User: Target, a Holliday junction resolvase: MIEFFVPGKPEALKRHRTFRSKSGFNVQVDPSAEAKYSFSVMADKHKPDKPFRQPLTVIMEFRFPRPKSHYCKKGLKDSAPFYHSSKPDCDNLYKFIGDALNGIFWYDDSLISRALIMKRYAENPGVYITIIPTEEDGYLPDKQNKI

Starting minibinder: DEELEEIVEEFVQALLDFLEERDFKVTDEELVEKMAELGEELDEKMKEAGFSRSIRSLFSRAIRRAAAQVKGGDLEEAFKRVAAVLLNMAANVQ

Here is the predicted structure of the unmutated complex.
């Protein structure tokens, strides 16, 4: 089991853009390239000796900074939400992590057979990641059900 | 913001066209001057689209910073980096 925190406001994966030259060749631009690299550098000290090659269960907790509207004169409002329920979407946040850690923590993110993704607010923004071999996650499916 | 992404894509395409016309062989001064010209055009389009002065300022500063960091390196890689930064900024505007 590997468990770690990467500080910094979570980012969602952004789509590649392709620009066509007048001569007809394509220039591909990845708007997420620097963010993914920066994330991978901060995560690198937690990496396994070799990328995992077995089914993985991954738990991702995305911690977003609280907007000023969550606070009043006395501090954090009692009504301030815990769960983050606006953009960016969980699927794009998940894709960012899957991509950023490819070849480092997992051989390929297709190995992730179970995922739990949560968005919340926190005073210390970042991403908390737990990686467990799926056979060891304590979740007991009915492997005898062939339907 | 999709409209802002389209405006930035126009800037990026115009910069690519300029570089390709010169076979990616321009002086630092020529590149800085062209980026300033395209930056003014981008700012005018953002103003016409109703973007705030603070958002427009973010993009103007980013373009000036990118132009100042060009030092005769690989122009294709510099182009990709500038494009990626501006598109990421546009995607992050609400």
């Amino acid at each position: 089991m590997i468990e770690f925190f990467v500080p910094g406001k979570p980012e969602a994966l952004k789509r590649h853009r392709t620009f066509r030259s007048k001569s007809g060749f394509n220039v591909q631009v990845d708007p997420s390239a620097e963010a993914k690299y920066s994330f991978s550098v901060m995560a690198d000290k937690h990496k396994p000796d070799k990328p995992f090659r077995q089914p993985l269960t991954v738990i991702m907790e995305f911690r977003f900074p609280r907007p000023k509207s969550h606070y009043c004169k006395k501090g954090l409002k009692d009504s301030a939400p815990f769960y983050h329920s606006s953009k960016p979407d969980c699927d794009n946040l998940y894709k960012f992590i899957g991509d950023a850690l490819n070849g480092i923590f997992w051989y390929d993110d297709s190995l992730i057979s179970r995922a739990l993704i949560m968005k919340r607010y926190a005073e210390n923004p970042g991403v908390y990641i737990t990686i467990i071999p799926t056979e060891e996650d304590g979740y007991l499916p009915d492997k005898q059900n062939k339907i | 913001d999709e409209e802002l992404e389209e405006i930035v894509e126009e800037f990026v395409q115009a910069l690519l066209d300029f570089l390709e016309e010169r076979d990616f062989k321009v002086t630092d001064e020529e590149l800085v001057e062209k980026m300033a010209e395209l930056g003014e055009e981008l700012d005018e389009k953002m103003k016409e689209a109703g973007f705030s002065r603070s958002i427009r300022s973010l993009f103007s500063r980013a373009i000036r910073r990118a132009a100042a960091q060009v030092k005769g390196g690989d122009l294709e890689e510099a182009f990709k980096r500038v494009a990626a930064v501006l598109l990421n900024m546009a995607a992050n505007v609400q």

Where do they meet?

Model: Binder helices 1 and 4 lie against target strands carrying Arg17, Phe19, Val27 and Val29, and nearby loops carrying Lys14, Lys22 and Pro31. Every structure and outcome here is computed, with nothing measured.

User: The first trial changes binder Val12 to Leu, Phe79 to Met and Asn88 to Arg. What happens?

Model: It ranks far lower and is discarded. The original side chains touch target Phe19, Val27 and Lys14, respectively, but the variant cannot be placed reliably. Arginine might repel Lys14, though no mutation is isolated.

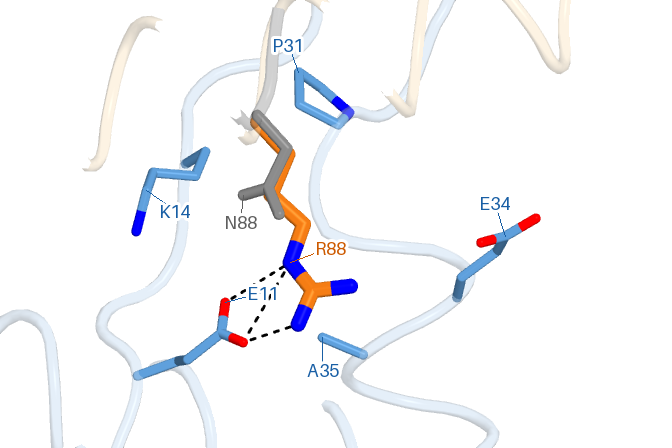
Asn88 to Arg near target Glu11, Lys14 and Pro31, with the old side chain gray, the new one orange and target residues blue. These views use one predicted model apiece and draw its polar contacts as dashes; some don't hold up in repeat predictions, and the text doesn't count them.

User: What about Glu21 to Asp, Ala66 to Leu and Asn88 to Ser?

Model: These are expected to hurt, so the start stays. Binder Ser88 keeps the hydrogen bond to target Lys14 but loses Pro31, perhaps being too short. Binder Asp21 gains a salt bridge to target Lys22, while position 66 stays off the interface.

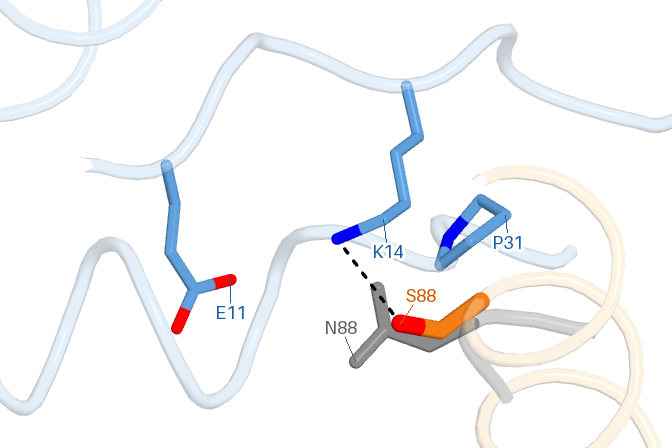
Asn88 to Ser beside target Glu11, Lys14 and Pro31.

User: And Glu5 to Leu, Val12 to Pro and Arg81 to Tyr?

Model: The set is predicted to be neutral and is not kept. Binder Leu5 rests against target Arg17 in place of a salt bridge, Pro12 still meets target Phe19, and Tyr81 leans on target Glu34. Added packing may offset the lost charge pairing.

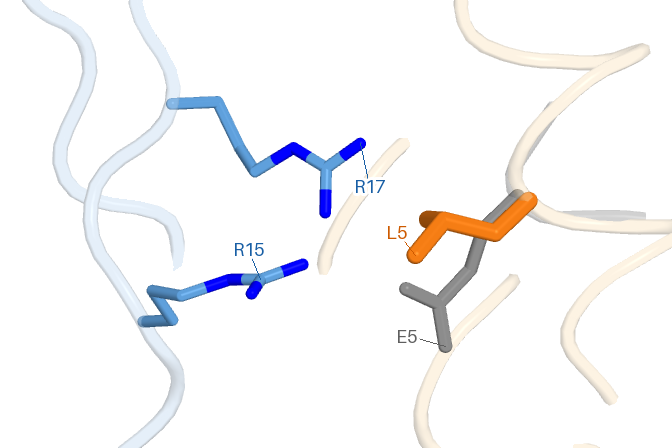
Glu5 to Leu beside target Arg15 and Arg17.

User: How do Glu20 to Ala, Met89 to Ile and Val93 to Leu fare?

Model: They are predicted to boost binding, giving the best design so far. Binder Glu20 hydrogen-bonds to the target's Ser21 to Ser23 stretch, which alanine only grazes. However, binder Leu16 now reaches target Arg20 and Ser21, and binder Asp17 bonds to the backbone of target Lys22. A smaller residue may let helix 1 settle closer, though positions 89 and 93, without steady target contacts, could also contribute.

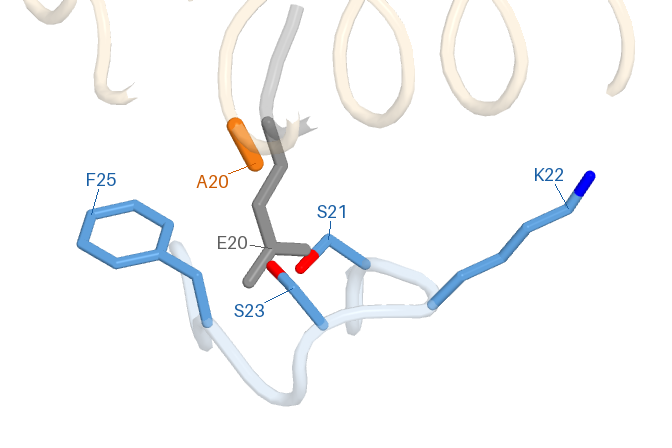
Glu20 to Ala near target Ser21, Lys22, Ser23 and Phe25.

User: On that background, what about Val12 to Ile, Gln13 to Leu and Leu31 to Met?

Model: This ranks higher and becomes the best design so far. Binder Leu13 trades glutamine's hydrogen bond to the target Arg20 backbone for contact with target Phe19, which Ile12 also touches. Binder Leu16 and Ala20 pick up target Phe25, while Met31 lies away from the interface. Fuller hydrophobic cover of the aromatic rings is a plausible reason.

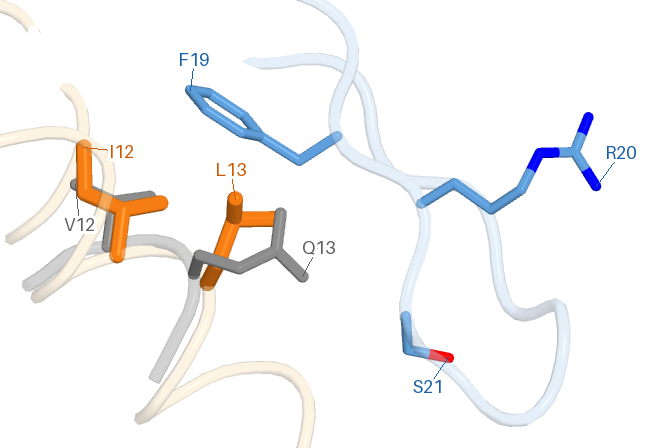
Gln13 to Leu and Val12 to Ile near target Phe19, Arg20 and Ser21.

User: What do Arg61 to Leu, Ala84 to Ser and Ala91 to Asp do?

Model: They are predicted to be deleterious and are dropped. Binder Ser84 gains a hydrogen bond to the target Asp30 backbone, Asp91 sits against target Lys14 as alanine does, and Leu61 makes no lasting contact. Binder Asn88 loses target Pro31, so the polar additions may unsettle helix 4.

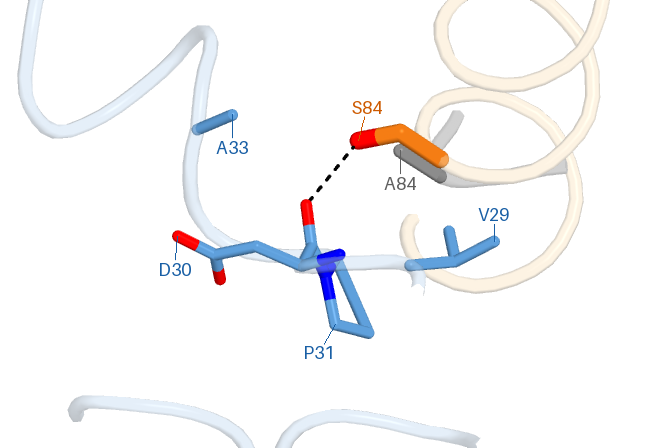
Ala84 to Ser near target Val29, Asp30 and Pro31.

User: Suppose Ala84 to Ser and Ala91 to Asp come with Ala66 to Leu instead?

Model: That also ranks lower than the best design so far. Binder Ser84 makes the same bond, Asp91 adds a salt bridge to target Arg17, and Leu66 stays clear of the target. Binder Leu16 loses target Arg20. The shared pair is suspect, perhaps because its bonds do not repay the cost of shedding water.

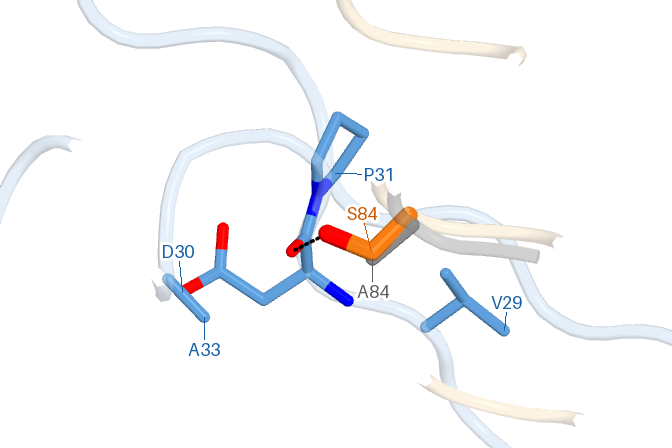
Ala84 to Ser near target Asp30, Pro31 and Ala33.

User: How about Leu16 to Met, Arg81 to Glu and Asn88 to Leu?

Model: A large predicted loss of binding rules them out. Binder Leu16 normally nestles between target Phe19, Phe25 and Val27, and Arg81 brushes target Glu34. The variant has no dependable pose, but leucine at 88 cannot supply asparagine's hydrogen bond to target Lys14.

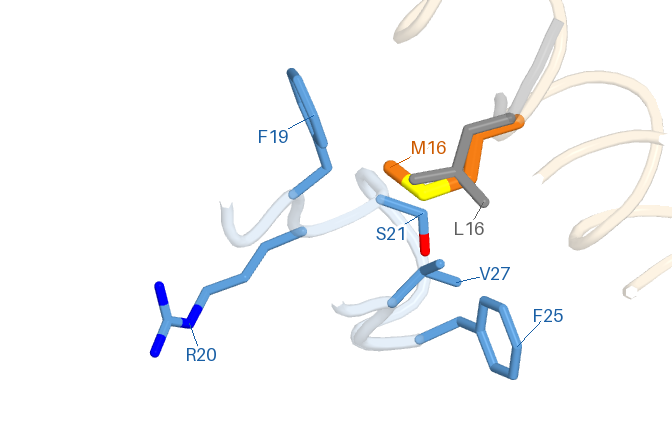
Leu16 to Met among target Phe19, Ser21, Phe25 and Val27.

User: And Phe24 to Tyr, Phe79 to His and Leu87 to Val?

Model: This trial ranks lower and is set aside. Binder Tyr24, in a loop, loses target Phe25, while the more polar His79 still meets target Val27. Binder Val87 keeps target Phe19 and Pro31 but falls short of Arg17, whose salt bridges to helix 1 also vanish. Thinner hydrophobic packing may be responsible.

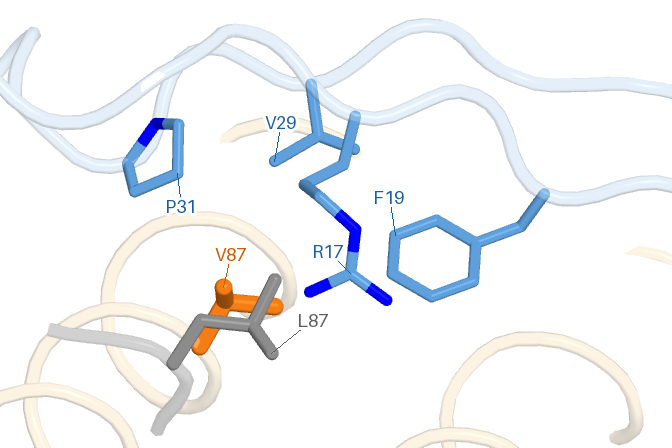
Leu87 to Val near target Arg17, Phe19 and Pro31.

User: What follows from Glu21 to Ala, Arg81 to Glu and Asn88 to Lys?

Model: They are expected to hurt badly and are not adopted. Binder Lys88 forms a salt bridge with target Glu11, giving up Lys14 and Pro31, which suggests a poor trade. Binder position 21 still skims target Ser23, and Glu81 loses a faint contact with target Glu34, whose charge it now shares.

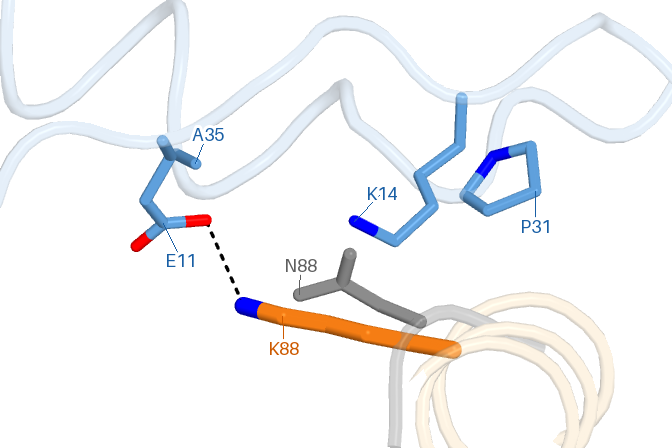
Asn88 to Lys near target Glu11, Lys14 and Pro31.

User: What about Ala20 to His, Leu87 to Asp and Asn88 to Tyr?

Model: The variant ranks far lower and is discarded. Its placement is too uncertain to read contacts. Binder Asp87 would put a charge where leucine meets target Phe19 and Pro31, and the new rings at 20 and 88 might crowd target Phe25 and Lys14.

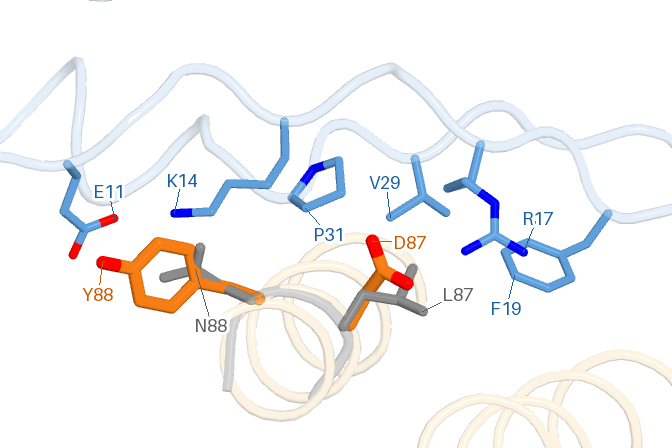
Asn88 to Tyr and Leu87 to Asp, laid onto the earlier design's pose, near target Lys14, Phe19 and Pro31.

User: How do Leu16 to Val, Glu21 to Ser and Val85 to Lys compare?

Model: They are predicted to be neutral, so the best design so far stands. Binder Val16 retains target Ser21 and Phe25 but loses Phe19, Arg20 and Val27. Binder Ser21 still just brushes target Ser23. A new salt bridge from binder Lys85 to target Glu34 may compensate for the reduced packing.

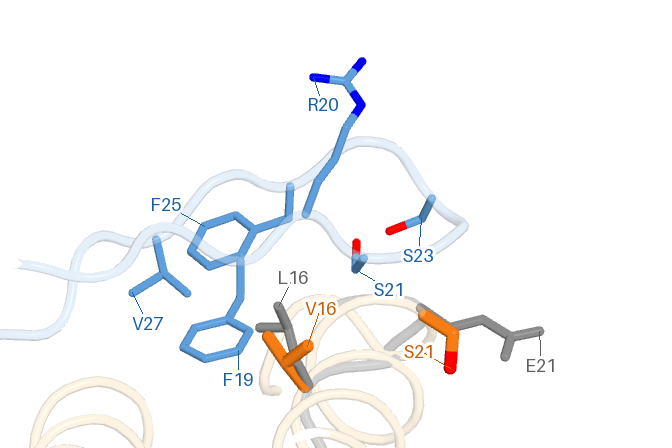
Leu16 to Val and Glu21 to Ser near target Phe19, Ser23, Phe25 and Val27.

User: And Leu16 to Pro, Asp17 to Asn and Ala91 to Arg?

Model: These are predicted to diminish binding sharply and are dropped. No trustworthy pose emerges. Proline could distort binder helix 1 where it meets target Phe19 and Phe25, Asn17 removes a negative charge beside target Lys22, and Arg91 adds a positive one beside target Lys14.

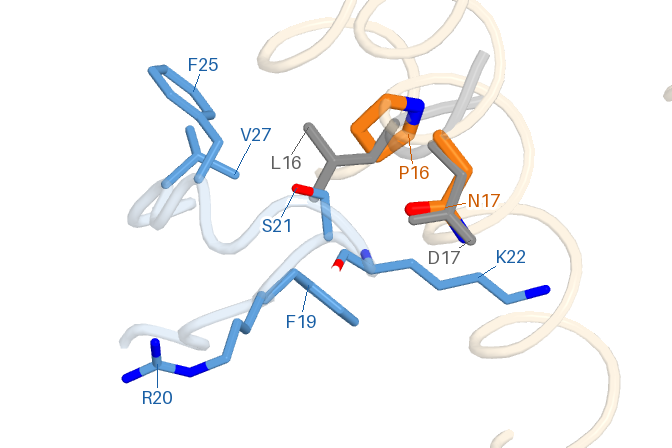
Leu16 to Pro and Asp17 to Asn, laid onto the earlier design's pose, near target Phe19, Lys22 and Phe25.

User: What happens with Leu16 to Ala, Phe24 to Asp and Lys80 to Tyr?

Model: They rank lower and are not kept. Binder Ala16 only grazes target Phe25 and Val27, Asp24 loses target Phe25, and Tyr80 shifts from target Val27 to Val29. Stripping hydrophobic cover from target Phe25 is a likely cost.

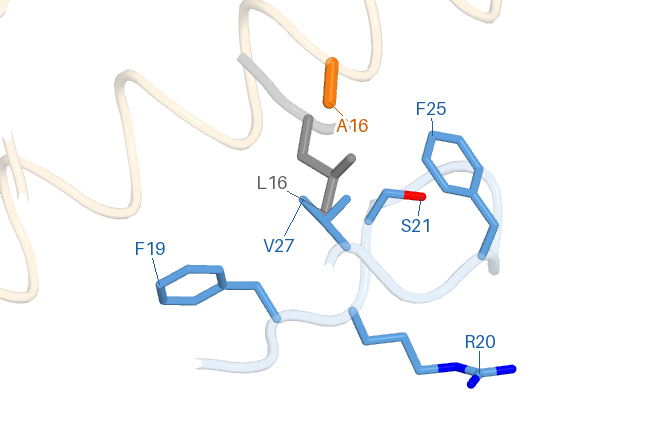
Leu16 to Ala among target Phe19, Phe25 and Val27.

User: How about Glu5 to Met, Phe79 to Asp and Asn92 to Gln?

Model: The set is predicted to be strongly deleterious and is left behind. Binder Met5 loses the salt bridge to target Arg17, Asp79 hardly reaches target Val27, and Gln92 loses the hydrogen bond to target Lys14. Losing that bridge is tolerated in the trial with Leu5, which casts more suspicion on positions 79 and 92.

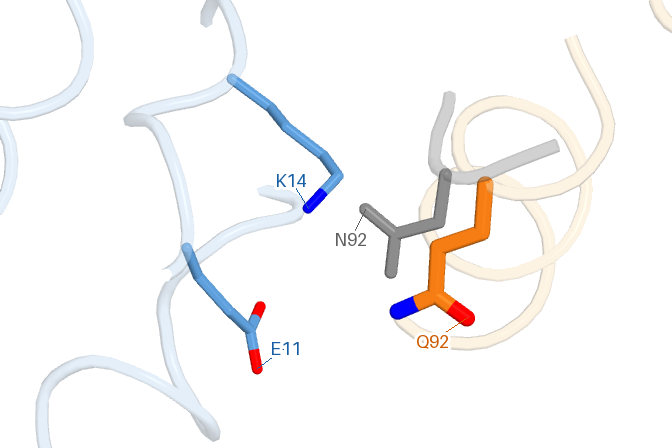
Asn92 to Gln near target Glu11 and Lys14.

User: And Ala20 to Glu, Phe79 to Val and Leu87 to Phe?

Model: This ranks far lower, leaving the best design so far unchanged. The complex is not reliably modelled. Binder Glu20 undoes an adopted mutation beside target Phe25, Val79 offers target Val27 less surface, and Phe87 may be too bulky between target Phe19 and Pro31.

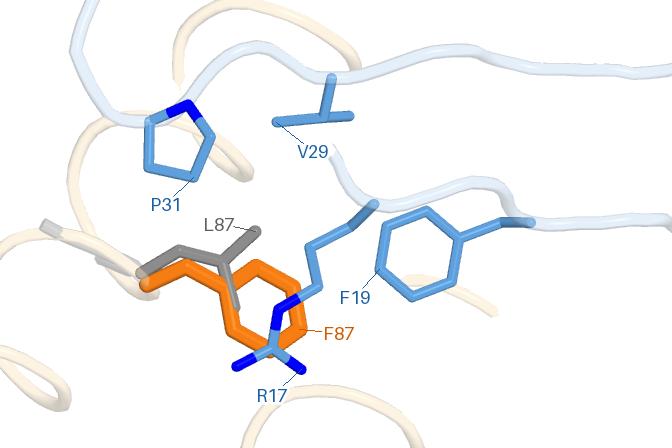
Leu87 to Phe near target Arg17, Phe19, Val29 and Pro31.

User: What about Glu9 to Asp, Ala20 to Leu and Glu21 to Ser?

Model: They are expected to hurt and are dropped. Binder Asp9 keeps target Arg17 and Phe19, while binder Ser21 loses a faint contact with target Ser23. Binder Leu20 touches target Phe25, but Leu16 loses both that ring and target Arg20, suggesting that bulk at 20 displaces its neighbor.

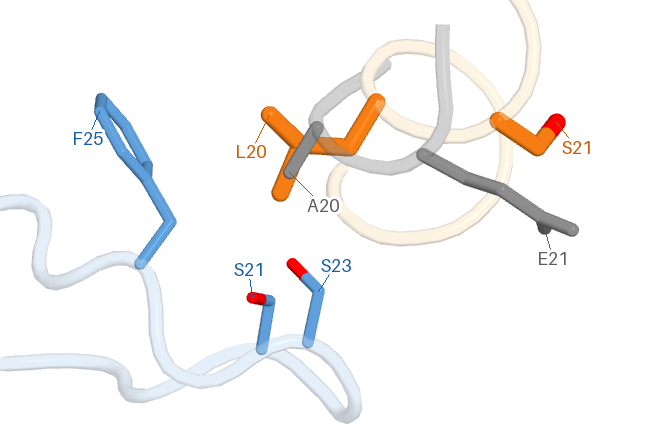
Ala20 to Leu and Glu21 to Ser near target Ser21, Ser23 and Phe25.

User: Which design is best overall?

Model: The one from the fifth trial, with Ile12, Leu13, Ala20, Met31, Ile89 and Leu93. It ranks far higher than the start, and its interface is confidently predicted.

Final sequence: DEELEEIVEEFILALLDFLAERDFKVTDEEMVEKMAELGEELDEKMKEAGFSRSIRSLFSRAIRRAAAQVKGGDLEEAFKRVAAVLLNIAANLQ

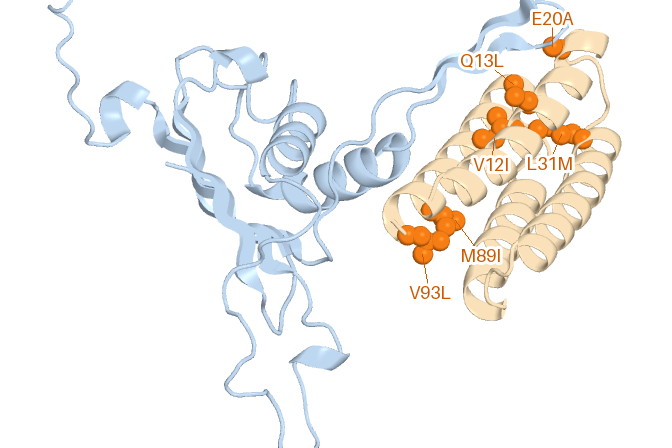
The final complex, with the target pale blue, the binder pale orange and side chains that differ from the start as orange spheres.

User: So what does this target want from a binder?

Model: The predictions favor a close hydrophobic fit edged by polar contacts, though grouped mutations leave each position's share uncertain.

On binder helix 1, they favor Ile12 and Leu13 against target Phe19, leucine at 16 between the target's aromatic rings, and a small Ala20 beside target Phe25, which binder Phe24 also covers. Acidic binder residues at 5 and 9 pair with target Arg17, though the bridge from 5 appears dispensable, and binder Asp17 meets target Lys22.

On binder helix 4, they favor Phe79 against target Val27, Leu87 between target Phe19 and Pro31, and Asn88 and Asn92 hydrogen-bonding to target Lys14. Every variant replacing 79, 87 or 88 ranks lower.

They disfavor bulk at binder position 20, charge at 79 or 87, Ser84 combined with Asp91, and positive side chains beside target Lys14. An extra salt bridge or hydrogen bond is no guarantee of better predicted binding, especially when packing is lost.